Biochemist: The target is enterobactin synthase component D from Hymenobacteraceae: MPLHHVHTLDENTVLGIWQIQEDVEELTFQLLSLRPAKELPFFKAEARRREWLASRLLVYLLLEKLNYPEAVLQKQESGKPYIEGAEVHVSITHSGRWAAALVSASHQVGIDIELKAEKVQRAIQRFLNEQELADVQDDEDKMHLYWSAKETLYKVYARRELDFRKQLLIEDFVKEVSGQFTGRVVAPEKTHTHIIQYQVEREYVLTYILAPVTNTKEY

The starting minibinder is: RTALEDLLRRKMFEIIEEIFAGVSEEEYRVDFDDVAFAYPFLLTAMSDESDPNVFSYSARLKDELEDYVAEVGGESGSLTRAETREFLLN

Backbone model:
């Protein structure tokens, strides 16, 4: 049985988290029941096929929750997902057997899920500046939160490549099981400030941002 | 292949080697998630490079490496160390 959690954040915003346990046949059947298709992409790796199917199925379940049963998930040439057939914003993420999605009709969104893994600790000096290294110290959960937050900031900005040490900045905070903290995108046009929501779970961390839609229209 | 492209490939291989530091040859497996994880570090390592092609060539390298993972990684969806080295350095 799939294990998934759907959280209504507000009347126009839903968050879904899915632990992928289904096989390809089960996921394919469920997806096609929601959105018929002539052909699905082929992936040699079964884990990649399950991830692709589960991520799309999750988005369609969230779209149904918001009463957009005919809207379709598409990808831009860049690979960035968007919704066709509704004025709805989407962000999708996965790590290992976990998938998550955030869908909103009223906010720009970014979401990131990260399995706790030693590679993050081995690479912390590549994505944290000196102040951020001092902030996290030896707290592995905080290391993962900083990484995930920078990914989420990058997704919301969505305009160009950015330096993770110099241009995606996290303000220190007292870590709890869940909460919020401040992050900034230092971009050529201005510095963008965001409130990042987070959760720390046994196997993963989760970060997400709900940003104003009119933020890019502040001319 | 240009000197910038060779530099990017060497930098990417160095980053992947760091990500897998201390990991046995049998457990050294570079999948799509590892490529996505490594890519921002390539951009950071090249942030002081003045060549205007840095970002576009880096993005192209990421795409080409992902394609190699898909093609050569087969059913496992991952590259061995030798396959990763072969693509990046040769």
């Amino acid at each position: 049985m799939p294990l998934h959690h759907v959280h209504t954040l507000d009347e126009n915003t839903v968050l879904g988290i899915w632990q992928i346990q289904e096989d390809v046949e089960e996921l394919t059947f469920q997806l096609l029941s929601l959105r018929p298709a002539k052909e699905l992409p082929f992936f040699k790796a079964e884990a990649r096929r399950r991830e692709w199917l589960a991520s799309r199925l999750l988005v369609y379940l969230l779209l149904e929750k918001l009463n957009y049963p005919e809207a379709v998930l598409q990808k831009q040439e860049s690979g960035k997902p968007y919704i066709e057939g509704a004025e709805v914003h989407v962000s999708i993420t996965h790590s290992g057997r976990w998938a998550a999605a955030l869908v909103s009709a009223s906010h720009q969104v970014g979401i990131d899920i990260e399995l706790k893994a030693e590679k993050v600790q081995r690479a912390i000096q590549r994505f944290l500046n000196e102040q951020e290294l001092a902030d996290v110290q030896d707290d592995e959960d905080k290391m993962h939160l900083y990484w995930s937050a920078k990914e989420t900031l990058y997704k919301v900005y969505a305009r160009r490549e950015l330096d993770f040490r110099k241009q995606l900045l996290i303000e220190d905070f007292v870590k709890e099981v869940s909460g919020q903290f401040t992050g900034r995108v230092v971009a050529p046009e201005k510095t963008h400030t965001h409130i990042i929501q987070y959760q720390v779970e046994r196997e993963y961390v989760l970060t997400y941002i709900l940003a104003p839609v009119t933020n890019t229209k502040e001319y | 292949r240009t000197a910038l492209e060779d530099l990017l490939r060497r930098k990417m291989f160095e980053i992947i080697e760091e990500i897998f530091a201390g990991v046995s040859e049998e457990e050294y497996r570079v999948d799509f998630d590892d490529v996505a994880f490594a890519y921002p570090f390539l951009l950071t390592a090249m942030s002081d490079e003045s060549d205007p092609n840095v970002f576009s060539y880096s993005a192209r390298l990421k795409d080409e490496l992902e394609d190699y993972v898909a093609e050569v990684g087969g059913e496992s969806g991952s590259l061995t160390r030798a396959e990763t080295r072969e693509f990046l350095l040769n």

Structural biologist: All structures and outcomes here are predictions, and real binding may differ.

Biochemist: What happens with alanine 21 to serine, aspartate 33 to histidine, phenylalanine 41 to glutamine and glycine 74 to tryptophan in the binder?

Structural biologist: They are predicted to diminish binding greatly, so the start remains the incumbent. Binder Asp33 originally hydrogen-bonds to target His94, and binder Phe41 rests against target Ala123, Arg126, Phe127 and Trp147. The variant cannot be placed reliably, and no single edit can be blamed.

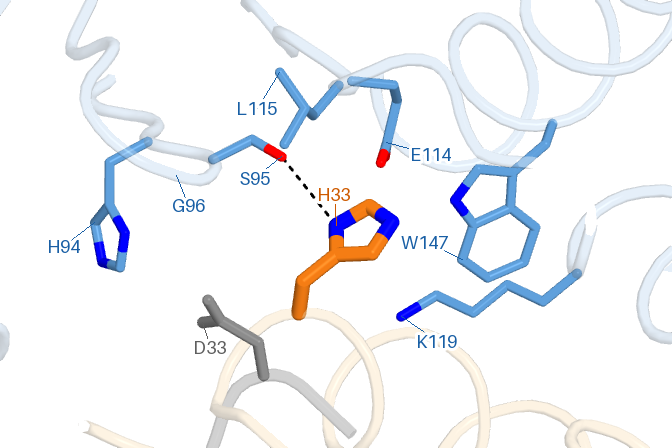
Aspartate 33 to histidine near target His94, with the old side chain gray, the new orange and target residues blue. Here and below, any dashes link polar atoms that lie close in one sampled model; a bond that most other predictions lack is treated as absent in the text.

Biochemist: And isoleucine 15 to tryptophan?

Structural biologist: This step is expected to help, and becomes the incumbent. Both side chains, in the binder's first helix, lie against target Arg126, but a broad aromatic ring may suit arginine's flat, charged group. Binder Ser47 also gains contact with target Leu162 and Asp163.

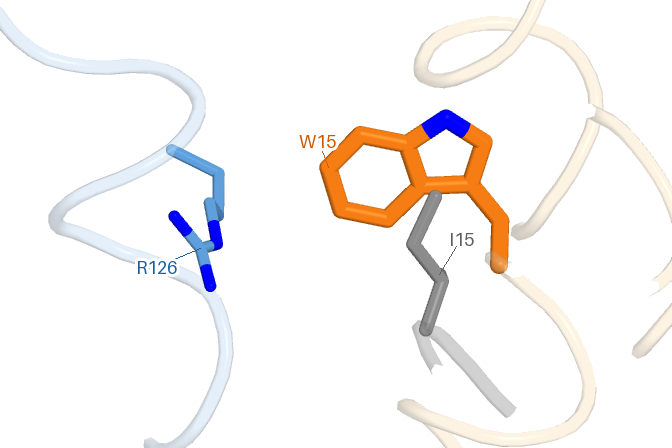
Isoleucine 15 to tryptophan beside target Arg126.

Biochemist: What about threonine 44 to tryptophan?

Structural biologist: Binding is much less likely, by the model. Binder Thr44, in the second helix, hydrogen-bonds to the backbone of target Phe164. Tryptophan bonds to target Asp163 instead, suggesting that a small hydroxyl reaching the backbone fits better.

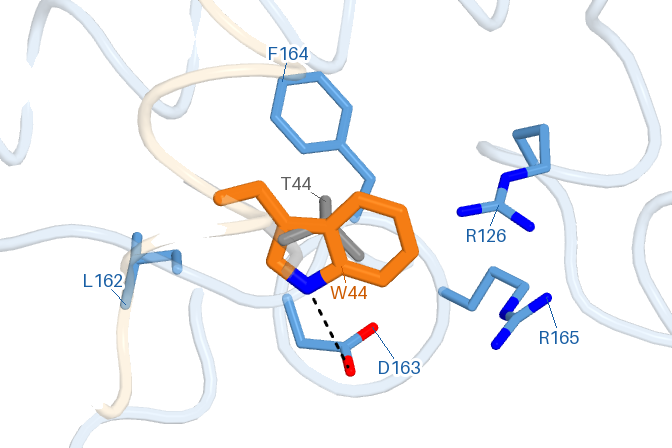
Threonine 44 to tryptophan near target Asp163 and Phe164.

Biochemist: Suppose we combine glutamate 18 to aspartate, isoleucine 19 to arginine, phenylalanine 37 to methionine and phenylalanine 55 to arginine?

Structural biologist: That is expected to hurt badly. In the incumbent, Glu18 forms a salt bridge with target Arg126, Ile19's backbone bonds to target Arg122, and both phenylalanines supply packing. No dependable arrangement emerges for the variant, so the cause stays open.

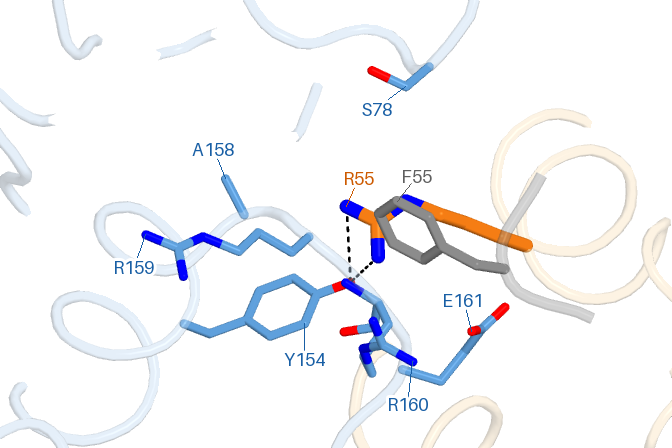
Phenylalanine 55 to arginine near target Ala158, Arg159 and Arg160.

Biochemist: How about phenylalanine 37 to tyrosine, phenylalanine 41 to alanine, leucine 43 to phenylalanine and methionine 46 to arginine?

Structural biologist: These second-helix edits are predicted to diminish binding sharply. The binder shifts, its Ala41 holds none of phenylalanine's contacts, and its Thr44 loses the bond to the target backbone. Lost nonpolar bulk at 41 may contribute, but is not isolated.

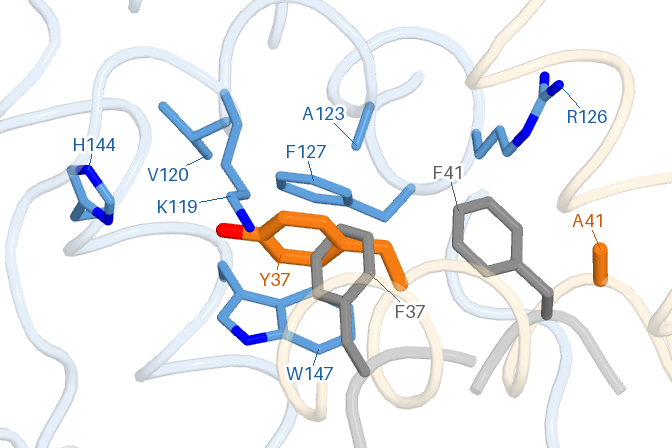
Phenylalanine 37 to tyrosine and phenylalanine 41 to alanine near target Ala123, Phe127 and Trp147.

Biochemist: And phenylalanine 37 to glutamate alone?

Structural biologist: The model makes this far less likely to bind. Binder Phe37 nestles against target Lys119, Val120, Ala123 and Trp147. Glutamate gains a hydrogen bond to that tryptophan but covers less of this largely nonpolar patch, and is probably repelled by nearby target Glu114.

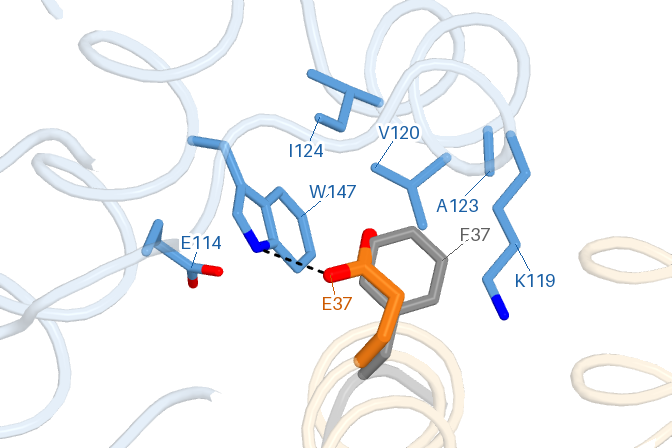
Phenylalanine 37 to glutamate near target Glu114, Val120 and Trp147.

Biochemist: What of leucine 43 to isoleucine, phenylalanine 55 to leucine, serine 56 to aspartate and arginine 85 to glutamate?

Structural biologist: Together they are expected to hurt greatly. Binder Phe55, in the third helix, spans target Ala158, Arg159 and Arg160, whereas leucine meets Arg160 and Glu161. Binder Ile43 keeps leucine's partners and adds target Phe164, while positions 56 and 85 make little or no contact. These modest differences hardly explain the drop.

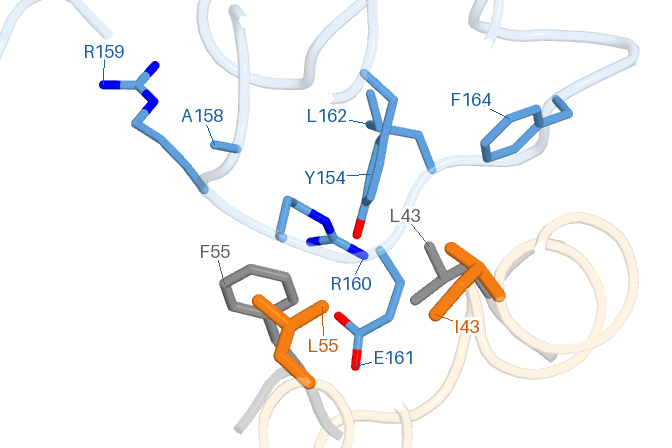
Phenylalanine 55 to leucine and leucine 43 to isoleucine near target Tyr154, Arg160 and Glu161.

Biochemist: What does glutamate 75 to lysine do?

Structural biologist: It is predicted to diminish binding steeply. Glu75, in a binder loop, only grazes target Lys44, Ala45 and Glu46, and lysine makes no lasting contact. Repulsion from target Lys44 is conceivable, but the contacts give no clear reason.

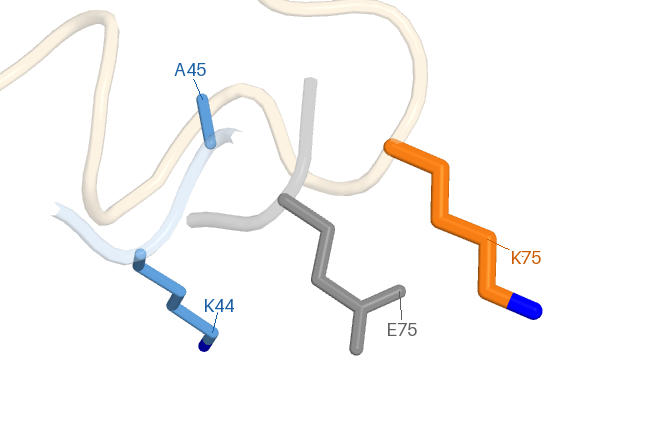
Glutamate 75 to lysine near target Lys44 and Ala45.

Biochemist: And serine 47 to asparagine?

Structural biologist: By the model, binding becomes far less likely. Ser47, in a binder loop, uses its backbone to bond to target Arg160 and sits against target Leu162 and Asp163. Asparagine may crowd this spot, though its complex is too uncertain to tell.

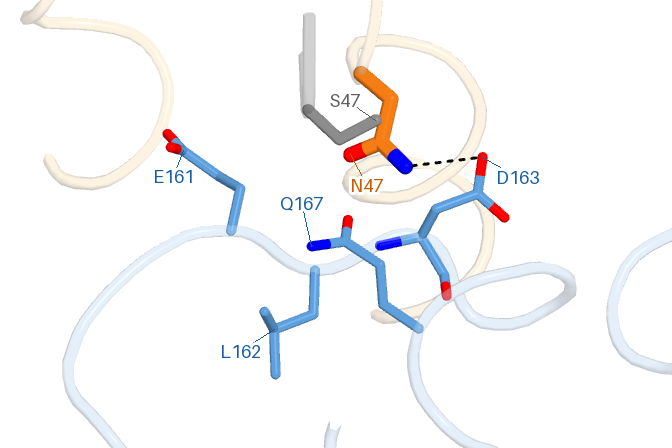
Serine 47 to asparagine near target Leu162 and Asp163.

Biochemist: How does phenylalanine 37 to histidine fare?

Structural biologist: It is expected to hurt, though less than glutamate. Histidine hydrogen-bonds to target Glu114 and retains target Val120 and Trp147, but lets go of Lys119 and Ala123. Nonpolar coverage seems worth more here than a hydrogen bond.

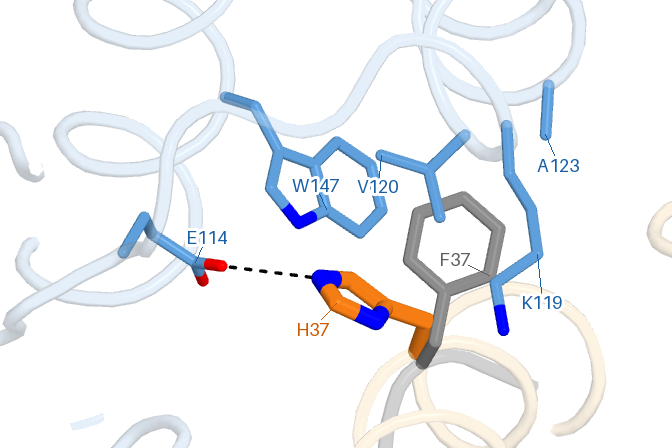
Phenylalanine 37 to histidine near target Glu114, Val120 and Trp147.

Biochemist: Take aspartate 33 to asparagine, leucine 43 to phenylalanine, methionine 46 to tyrosine and aspartate 63 to leucine. What follows?

Structural biologist: This step is predicted to diminish binding greatly. Binder residue 33 moves its hydrogen bond from the backbone of target Gly96 to Ser95, and binder residue 43 keeps target Tyr154 but loses Glu161. Binder Thr44 again loses its bond to the target backbone, so the combination may disturb its neighbors.

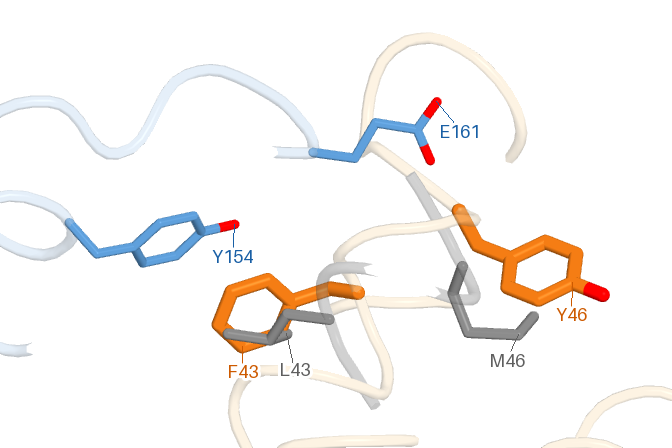
Leucine 43 to phenylalanine and methionine 46 to tyrosine near target Tyr154 and Glu161, with the old binder overlaid on the new pose.

Biochemist: And valine 54 to methionine?

Structural biologist: The edit is expected to hurt severely. Both side chains touch target Glu161 from the third helix. Binder Ser47 loses target Leu162 and binder Phe55 loses target Arg159, but that scarcely accounts for so large an effect.

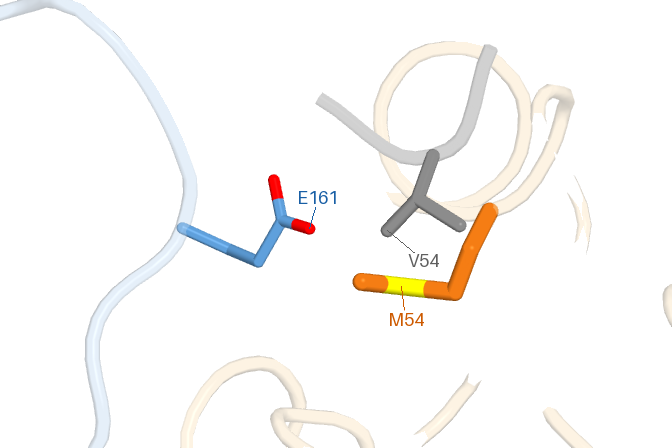
Valine 54 to methionine beside target Glu161.

Biochemist: What about phenylalanine 55 to leucine by itself?

Structural biologist: It is less likely to bind, by the model, so the incumbent still carries only the Trp15 edit. Leucine keeps target Arg160 but gives up Ala158 and Arg159, probably because it lacks the ring's breadth. The loss is milder than in the earlier combination, suggesting the other edits there added harm.

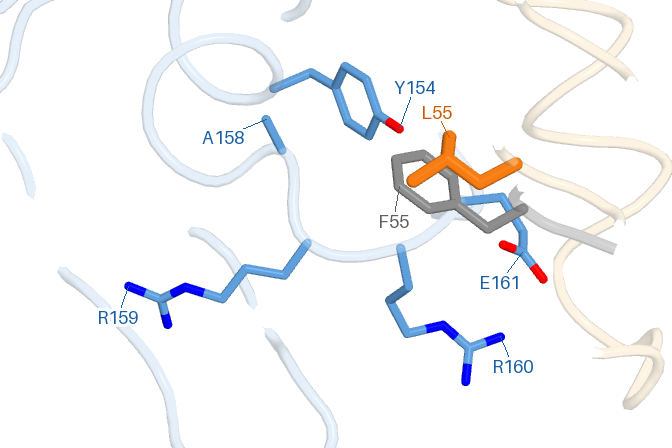
Phenylalanine 55 to leucine near target Ala158, Arg159 and Arg160.

Biochemist: And glutamate 18 to valine, phenylalanine 41 to leucine, alanine 59 to arginine and alanine 70 to aspartate?

Structural biologist: They are predicted to boost binding, and all join the incumbent. Binder Val18 trades the salt bridge for contact with target Ala123, while binder Leu41 keeps target Phe127 but loses Ala123 and Arg126. In the binder's third helix, Arg59 hydrogen-bonds to the backbone of target Ser78, and Asp70 to that of target Lys44 and Ala45. Alanine's side chain cannot make such bonds, which may secure these loops, but the credit belongs to the set.

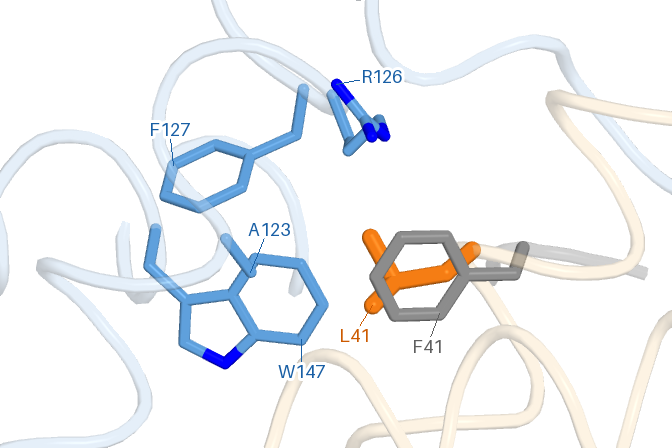
Phenylalanine 41 to leucine near target Ala123, Arg126, Phe127 and Trp147.

Biochemist: What happens on reverting tryptophan 15 to isoleucine?

Structural biologist: That is expected to help, giving a new incumbent. Isoleucine only brushes target Arg126, where tryptophan rested, but binder Leu41 now reaches that arginine and binder Thr44 gains target Arg165. Since tryptophan was favored earlier, the preference at 15 apparently depends on the surrounding edits.

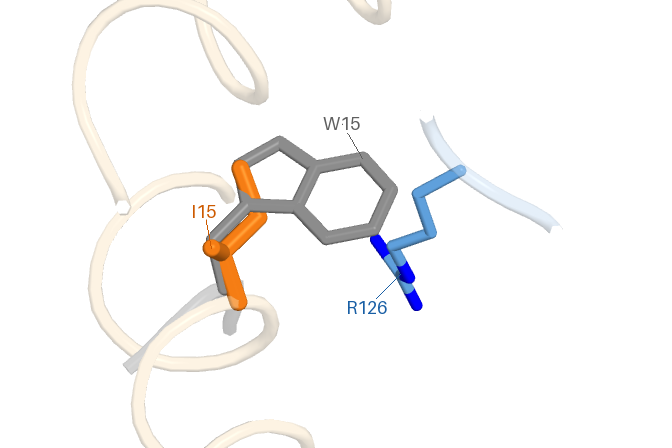
Tryptophan 15 to isoleucine beside target Arg126.

Biochemist: Which design ranks highest overall?

Structural biologist: This incumbent, carrying Val18, Leu41, Arg59 and Asp70. By the model, it is far more likely to bind than the start, and its interface is confidently placed: RTALEDLLRRKMFEIIEVIFAGVSEEEYRVDFDDVAFAYPLLLTAMSDESDPNVFSYSRRLKDELEDYVDEVGGESGSLTRAETREFLLN

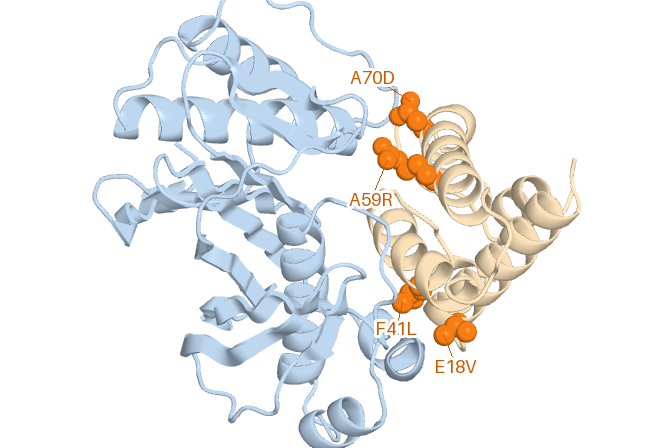
The final complex, with the target pale blue, the binder pale orange and side chains that differ from the start as orange spheres.

Biochemist: So what does this target want from a binder?

Structural biologist: The predictions favor a nonpolar face on the second helix: phenylalanine at 37 against target Val120, Ala123 and Trp147, proline at 40, and leucine or phenylalanine at 41 against target Phe127. Along the target loop around Glu161 and Asp163, they favor small hydroxyl residues at binder positions 44 and 47 and phenylalanine at 55.

Around that core, the preferred design has Arg59 and Asp70 bonding to target backbone, and Asp34, Asp48 and Glu71 pairing with target Lys119, Lys166 and Lys44, although none is assessed alone. The predictions discourage polar replacements at binder position 37, larger side chains at 44, 47 and 54, leucine at 55 and lysine at 75.